The target is an ArsR family transcriptional regulator from the Terrabacteria group: MVEDQVLDRAYAALADPTRRWVLETLRGGDARITDLAAPLPMTFAGVSRHVGVLESAGLVRREVRGREHWLSLQPDGLAMAQRWIDEQTDFWSTRADALEARLRRTGRGERSDGKSARGRTP

The starting binder is a nanobody: AVQLQASGGGFVQPGGSLRLSCAASGFTVRLYAIGWFRQAPGKEREFVSAISVPPDTAYYADSVKGRFTISRDNSKNTVYLQMNSLRAEDTATYYCARLTKLIPDGSGWETEADVWGQGTQVTVSS

Predicted complex (target, then binder):
Amino acid sequence: MVEDQVLDRAYAALADPTRRWVLETLRGGDARITDLAAPLPMTFAGVSRHVGVLESAGLVRREVRGREHWLSLQPDGLAMAQRWIDEQTDFWSTRADALEARLRRTGRGERSDGKSARGRTP
Amino acid sequence: AVQLQASGGGFVQPGGSLRLSCAASGFTVRLYAIGWFRQAPGKEREFVSAISVPPDTAYYADSVKGRFTISRDNSKNTVYLQMNSLRAEDTATYYCARLTKLIPDGSGWETEADVWGQGTQVTVSS
């Protein structure tokens, strides 16, 4: 399924310290791929392979500016992976919240605030 | 301001040990390659050691390989150079630098640096 492939690529891309370093560095701004490669302990071909993995995962975007290749973070590139994690944690928390709300109703009248500010992701 | 502060130098007998520290401020040391260089009186500055960005590959000049160990402590934003089995020829002022280029080649290391720390003196003498 398409969502499973996107999730697999995102998590696989993040399971590498070099690729995480690339993403962290790009938080400081767009960078030329040659500049990203300069402090890395590998050939340019090796860097290009890492960039390809990040691109395939939808985490970075490449833009050609003249003869230079620039890399930037892809907006919302982690959205599907984050959503999957949120759904898992929300299920666990929603079950706990639903049990808590049921116990409160047995002790007092229903309150309209039960839908309230729990600080959960939607 | 972006700064590096080298420290830990001193006097030591041959065979002794010292640990140099390179503390960074104004930037995250994890995101940069850091190198150590040294300069003896009357000689040109030479490469000693470097640690790359993750996965933190360590590089050493042949003259120090096996005796020196470079490491990074991200919680203290500091890079260390552990110097063991020190010799008279290790006597020099040691400098740390933030590297923008660290490329090993067949004749040595091609490096470029944009921030330099102040030097710390290491003297190995009887």
């Amino acid at each position: 399924m398409v969502e499973d492939q996107v999730l697999d690529r995102a998590y696989a891309a993040l399971a590498d310290p070099t690729r995480r370093w690339v993403l962290e560095t790009l938080r400081g701004g767009d960078a030329r791929i040659t500049d990203l490669a300069a402090p890395l302990p590998m050939t340019f071909a090796g860097v290009s392979r890492h960039v390809g993995v990040l691109e395939s995962a939808g985490l970075v975007r490449r833009e050609v500016r003249g003869r230079e290749h620039w890399l930037s973070l892809q907006p919302d590139g982690l959205a599907m992976a984050q959503r999957w994690i949120d759904e898992q944690t929300d299920f666990w928390s929603t079950r706990a919240d639903a049990l808590e709300a049921r116990l409160r109703r047995t002790g007092r009248g229903e309150r309209s605030d039960g839908k309230s500010a729990r600080g959960r992701t939607p | 301001a972006v700064q590096l502060q080298a420290s830990g130098g001193g006097f030591v007998q041959p065979g002794g040990s010292l640990r140099l520290s390179c503390a960074a401020s104004g930037f995250t040391v994890r995101l940069y390659a850091i190198g150590w260089f040294r300069q003896a009186p009357g000689k040109e500055r030479e490469f000693v050691s470097a640690i790359s960005v993750p996965p933190d590959t360590a590089y050493y000049a042949d003259s120090v390989k096996g005796r020196f160990t470079i490491s990074r402590d991200n919680s203290k934003n500091t890079v260390y150079l552990q110097m063991n089995s020190l010799r008279a020829e290790d006597t020099a002022t040691y400098y740390c630098a933030r590297l923008t280029k660290l490329i090993p080649d067949g004749s040595g290391w091609e490096t470029e640096a944009d921030v330099w720390g102040q030097g710390t003196q290491v003297t190995v003498s009887s």

The site combines a target helix carrying Pro17, Thr18, Trp21 and Glu24 with a largely nonpolar loop at Pro39, Leu40 and Pro41. In the binder's CDR1, Arg30 forms a salt bridge with target Glu24, while Leu31 lies against Glu24 and makes a backbone hydrogen bond to Trp21. In CDR2, Val53 spans target Trp21, Pro39 and Leu40, and Pro54 meets Pro17 and Trp21 with a backbone hydrogen bond to Thr18. Binder Ser52, Pro55 and Thr57 gather around target Pro41.

All structures and binding effects here are predicted by computation, and none has been measured. Numbering is sequential along each chain rather than by an antibody scheme. Each variant edits the binder and is compared with the baseline, the best design so far.

## Variant 1: positions 29 and 31

Val29→Ile with Leu31→Tyr, both in CDR1, is predicted to be deleterious. Val29 has no stable target contact, whereas Leu31 sits against the target helix, where tyrosine would add a bulky ring. The variant cannot be placed reliably on the target, so its contacts offer no explanation. The starting design remains the baseline.

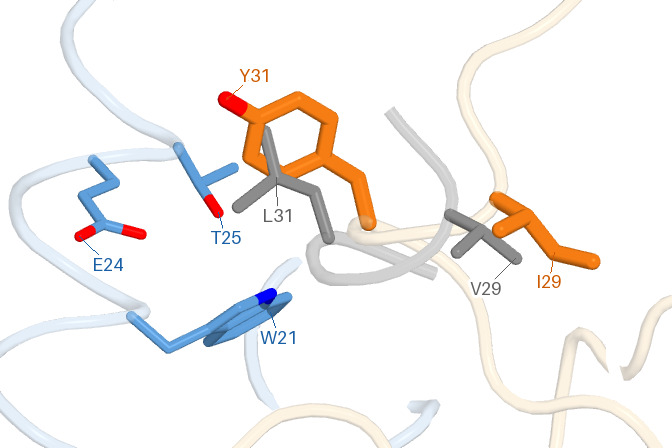
Leu31→Tyr and Val29→Ile with target Trp21, Glu24 and Thr25, showing old side chains in gray, new ones in orange and target residues in blue. Throughout, dashed lines are the polar contacts of just the one model drawn; a bond that most other predictions lack is treated as absent in the text.

## Variant 2: positions 31 and 52

Pairing Leu31→Ser with Ser52→Ile is expected to hurt. Serine offers target Glu24 less surface than leucine, and isoleucine adds branched bulk beside target Pro41. Either could matter, but no dependable binding mode emerges, and the pair is dropped.

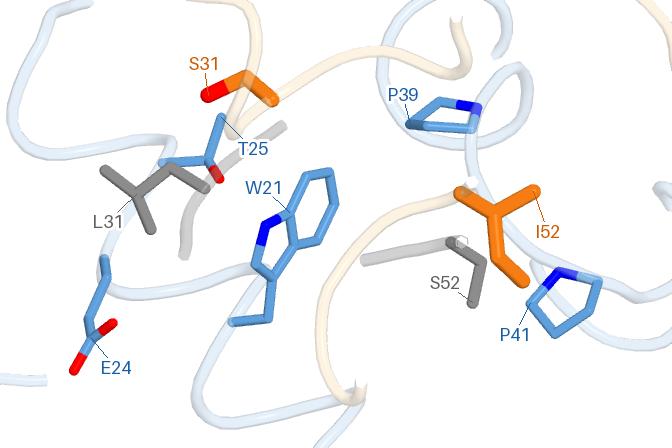
Leu31→Ser and Ser52→Ile with target Trp21, Glu24, Pro39 and Pro41.

## Variant 3: positions 30 and 57

Arg30→Val plus Thr57→Lys is computed to be unfavorable. Valine cannot keep the salt bridge to target Glu24, and lysine brings a charge to the position touching nonpolar target Pro41. These are chemical inferences, since the modelled complex is uncertain. The baseline stands.

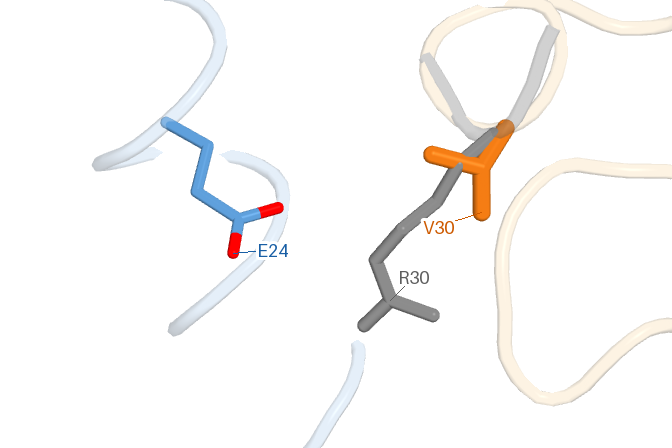
Arg30→Val beside target Glu24, with the variant laid onto the earlier design's pose.

## Variant 4: positions 29 and 102

Val29→Ile with Leu102→Phe in CDR3 is predicted to be beneficial. Leu102 only grazes target Ala38, but Phe102 makes a backbone-to-backbone hydrogen bond with it and rests against Leu40 and Pro41. Binder Pro55 and Thr57 lose their contact with Pro41.

An aromatic ring suits this proline-rich surface and plausibly explains the gain. Position 29 still has no stable contact, although an indirect contribution cannot be excluded. Both edits enter the baseline.

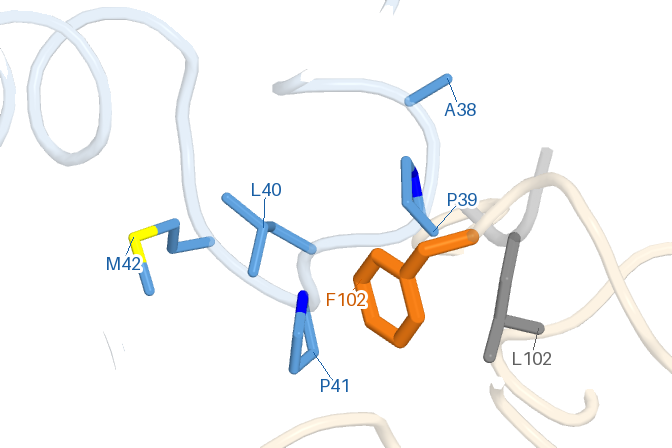
Leu102→Phe with target Ala38, Pro39, Leu40, Pro41 and Met42.

## Variant 5: positions 31 and 101

Leu31→Tyr combined with Lys101→Gln is expected to hurt considerably. The edits enlarge the residue beside target Glu24 and remove a CDR3 charge that only brushes target Ala38. Without a credible model of the complex, the cause stays open, and neither edit is kept.

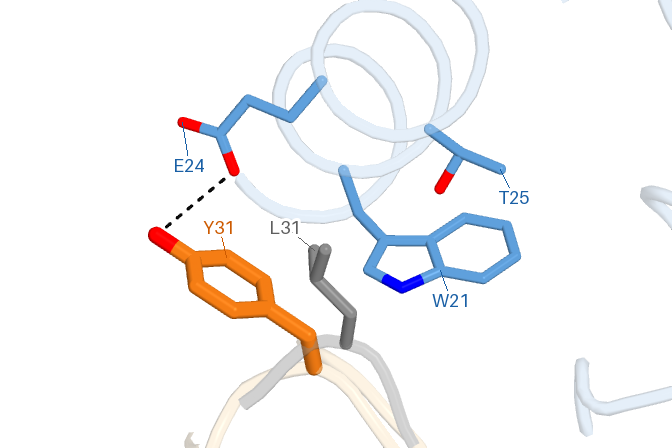
Leu31→Tyr with target Trp21, Glu24 and Thr25.

## Variant 6: positions 31 and 103

Together, Leu31→Tyr and Ile103→Thr are computed to be strongly unfavorable. Leu31 contacts the target helix, while Ile103 in CDR3 has no consistent target partner. The variant's placement is too uncertain to say what the new side chains do, and the baseline is unchanged.

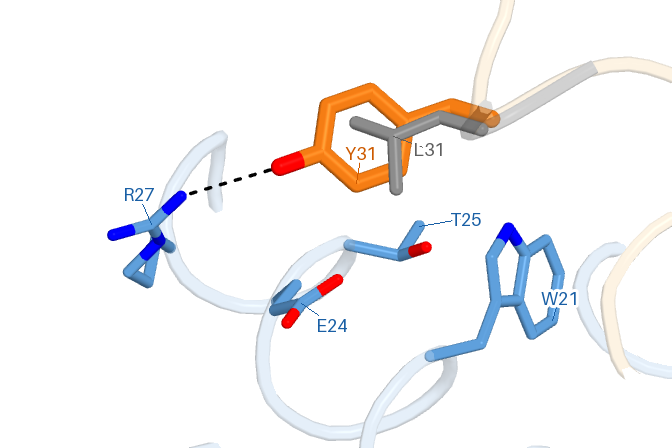
Leu31→Tyr with target Trp21, Glu24, Thr25 and Arg27.

## Variant 7: positions 31 and 100

Leu31→Thr with Thr100→Val is predicted to be highly deleterious. Threonine may cover target Glu24 less well than leucine, and valine removes a hydroxyl from a CDR3 position at the fringe of target Ala38 and Pro39. No reliable structure tests either idea, and both edits are discarded.

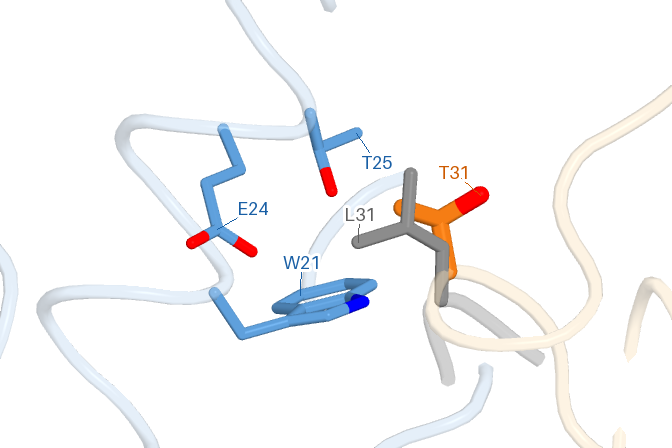
Leu31→Thr with target Trp21, Glu24 and Thr25.

## Variant 8: positions 59 and 100

Tyr59→Leu in CDR2 plus Thr100→Met is expected to help. Leu59 gives up tyrosine's faint contact with target Pro41, and Met100 stays as marginal to Ala38 and Pro39 as threonine. The gains appear elsewhere: binder Pro55 and Thr57 return to target Pro41, and binder Lys101 settles against Ala38. This suggests an indirect adjustment of the loops, which cannot be assigned to one edit. Both are carried forward.

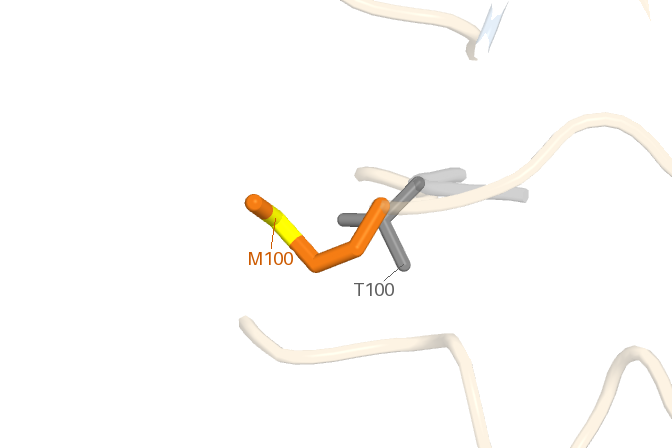
Thr100→Met, with no target residue close enough to be drawn.

## Variant 9: positions 53 and 102

Val53→Pro with Phe102→Pro is computed to be very unfavorable. Both original residues lie against the target loop, and Phe102 also bonds to the backbone of target Ala38. Proline restricts the backbone and lacks an amide hydrogen, so it may distort both CDRs, though no trustworthy complex confirms this. The baseline stays.

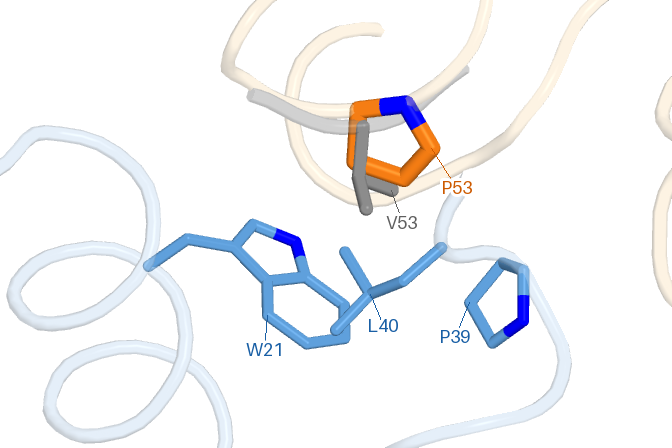
Val53→Pro with target Trp21, Pro39 and Leu40.

## Variant 10: positions 30 and 55

The combination of Arg30→Lys and Pro55→Gln is predicted to be deleterious. Lys30 keeps the salt bridge to target Glu24 and avoids arginine's close approach to the like-charged target Arg20, but loses the packing against Glu24. Gln55 contacts target Pro17 instead of Pro41.

Binder Val53 also leaves Pro39 and Leu40, and Pro54 trades its hydrogen bond to Thr18 for simple contact. CDR2 appears to slip away from the target loop, and the variant is set aside.

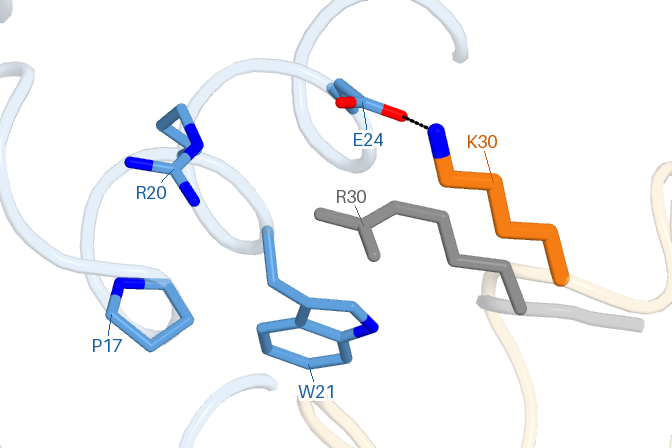
Arg30→Lys with target Pro17, Arg20, Trp21 and Glu24.

## Variant 11: positions 52 and 101

Ser52→Leu plus Lys101→Asn is expected to hurt. Leu52 still meets target Pro41, and Asn101 replaces packing against Ala38 with a hydrogen bond between backbones. Binder Tyr32, Pro54 and Pro55 gain contacts with target Pro39, Thr18 and Pro17, respectively.

However, binder Val53 again loses Pro39 and Leu40, and Pro54 loses its Thr18 hydrogen bond. Those losses seem to outweigh the additions, and the baseline holds.

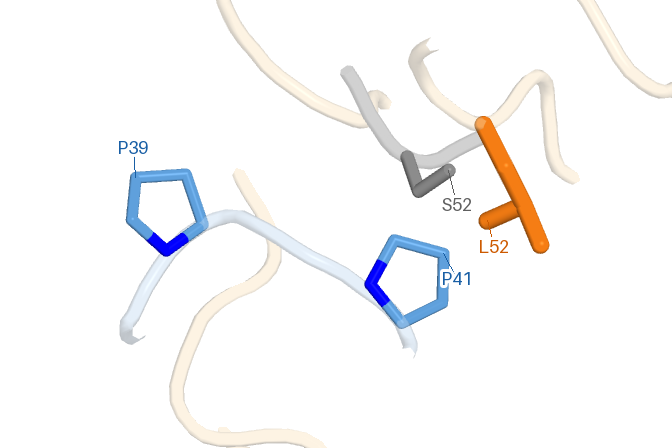
Ser52→Leu with target Pro39 and Pro41.

## Variant 12: positions 31 and 103

On the current baseline, Leu31→Tyr with Ile103→Thr is predicted to be beneficial. Tyr31 gives up leucine's backbone hydrogen bond but spreads across target Trp21, Glu24 and Thr25, as a broad ring can. Binder Arg30 now touches Trp21 and makes a backbone hydrogen bond to it, while Val53 gains a backbone-to-backbone bond with target Pro39. Thr103, like isoleucine, has no stable contact, and binder Lys101 eases off Ala38.

Both edits are kept. The same pair is strongly unfavorable in variant 6, so its predicted value depends on the background, which differs only by Leu59 and Met100.

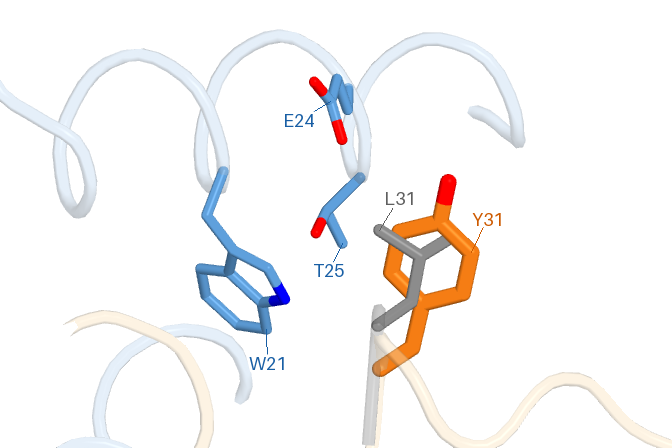
Leu31→Tyr with target Trp21, Glu24 and Thr25.

## Variant 13: positions 30 and 53

Arg30→Lys with Val53→Phe is computed to be strongly unfavorable. Lys30 retains the salt bridge and backbone hydrogen bond but no longer lies against target Trp21. Phe53 reaches only Trp21, losing valine's hold on Pro39 and Leu40. Binder Pro54 also loses its bond to Thr18, and Pro55 leaves Pro41. The ring may be too large for the space between helix and loop. Neither edit is retained.

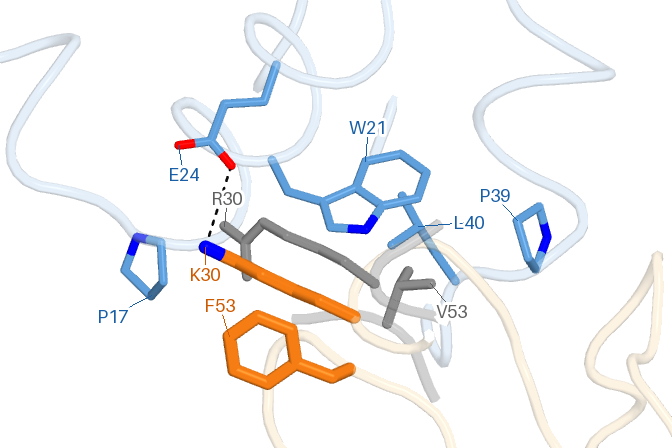
Val53→Phe and Arg30→Lys with target Trp21, Glu24, Pro39 and Leu40.

## Variant 14: positions 33 and 53

Ala33→Ser in CDR1 plus Val53→Thr is expected to hurt substantially. Ala33 only skims target Pro39, whereas Ser33 and Thr53 both hydrogen-bond to its backbone. Yet Thr53 lacks valine's backbone-to-backbone bond, and both it and binder Phe102 lose target Leu40. Threonine is close to valine in shape, so added polarity at this nonpolar patch is a plausible cause. The baseline is unchanged.

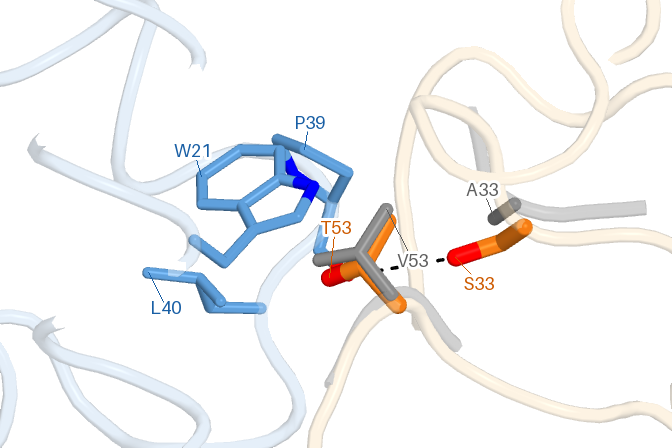
Val53→Thr and Ala33→Ser with target Trp21, Pro39 and Leu40.

## Variant 15: positions 54 and 57

Pro54→His together with Thr57→Asn is predicted to be highly deleterious. Pro54 fits against target Pro17 and Trp21 and may shape the turn that bonds to Thr18, while Thr57 touches Pro41. More polar replacements could disturb both patches, but the new contacts cannot be established. The pair is dropped.

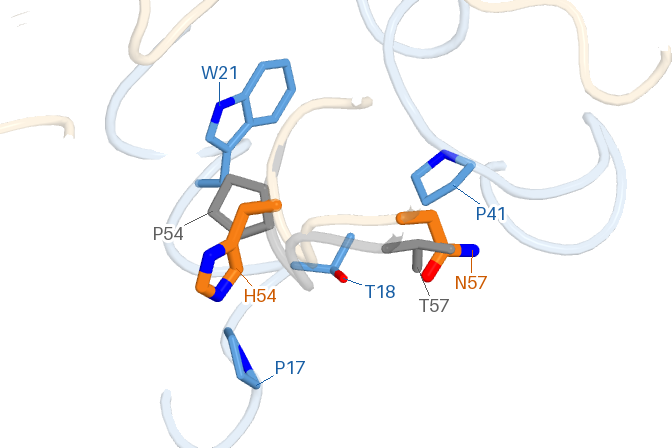
Pro54→His and Thr57→Asn with target Pro17, Thr18, Trp21 and Pro41.

## Variant 16: positions 52 and 57

Ser52→Thr with Thr57→Val is computed to be very unfavorable. Both positions still touch target Pro41, but binder Arg30 loses its packing against Trp21, and Val53 its hydrogen bond with Pro39. A small shift in seating may be responsible, though the contacts only partly explain so large an effect. The baseline stands.

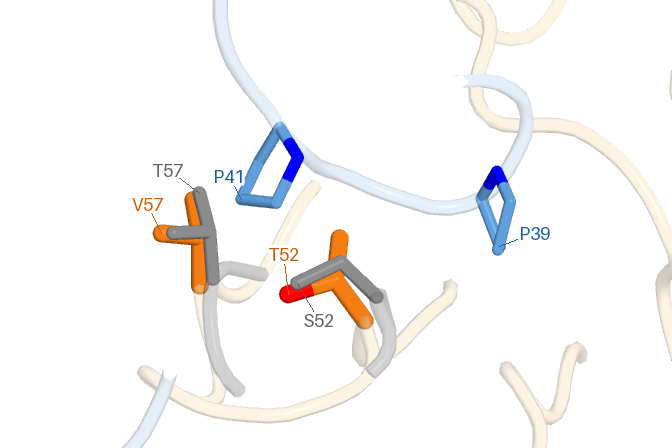
Ser52→Thr and Thr57→Val with target Pro39 and Pro41.

## Variant 17: positions 52 and 101

Ser52→Leu plus Lys101→Met is expected to hurt greatly. Ser52 sits against target Pro41, Lys101 has only a glancing contact with Ala38, and the variant has no well-defined placement. Every variant that enlarges position 52 fares worse, which suggests limited room, although each carries another edit. Neither edit is kept.

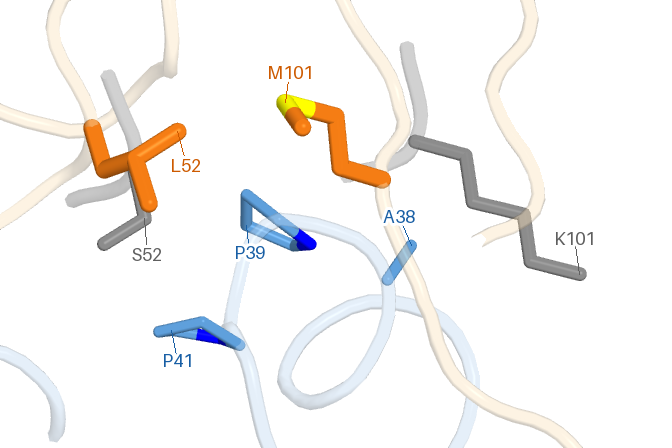
Lys101→Met and Ser52→Leu with target Ala38, Pro39 and Pro41.

## The resulting design

The best design is variant 12, carrying Val29→Ile, Leu31→Tyr, Tyr59→Leu, Thr100→Met, Leu102→Phe and Ile103→Thr. It is predicted to be far more favorable than the start, with moderate confidence in the modelled interface.

Its sequence is: AVQLQASGGGFVQPGGSLRLSCAASGFTIRYYAIGWFRQAPGKEREFVSAISVPPDTALYADSVKGRFTISRDNSKNTVYLQMNSLRAEDTATYYCARLMKFTPDGSGWETEADVWGQGTQVTVSS

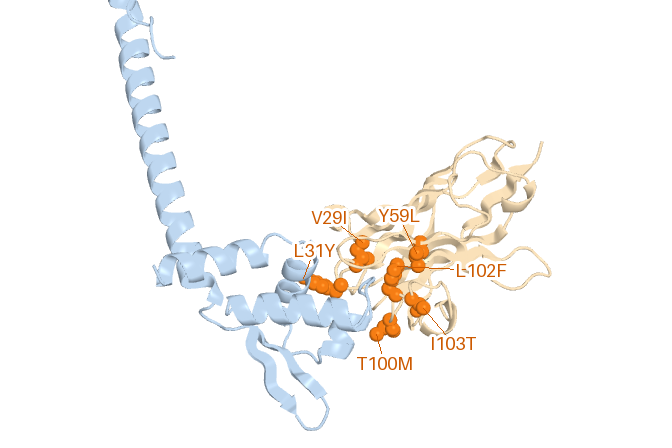
The whole final complex, with the target in pale blue, the binder in pale orange and side chains that differ from the start as orange spheres.

The predictions favor a binder that holds the target's helix and loop together. On the helix, that means binder Arg30 pairing with target Glu24 and, with Leu59 and Met100 present, Tyr31 covering Trp21, Glu24 and Thr25. Compact, nonpolar Val53 bridges helix and loop, with rigid Pro54 beside it. On the loop, the favored arrangement is aromatic Phe102 along target Ala38 to Pro41, with small Ser52, Pro55 and Thr57 around Pro41.

Because the edits come in pairs, preferences at single positions remain inferences. The predictions argue against replacing binder Arg30 or Pro54, enlarging position 52, making position 53 bulky or polar, and putting proline at 53 and 102. They also disfavor new hydrogen bonds that come at the expense of Val53's fit against target Pro39 and Leu40.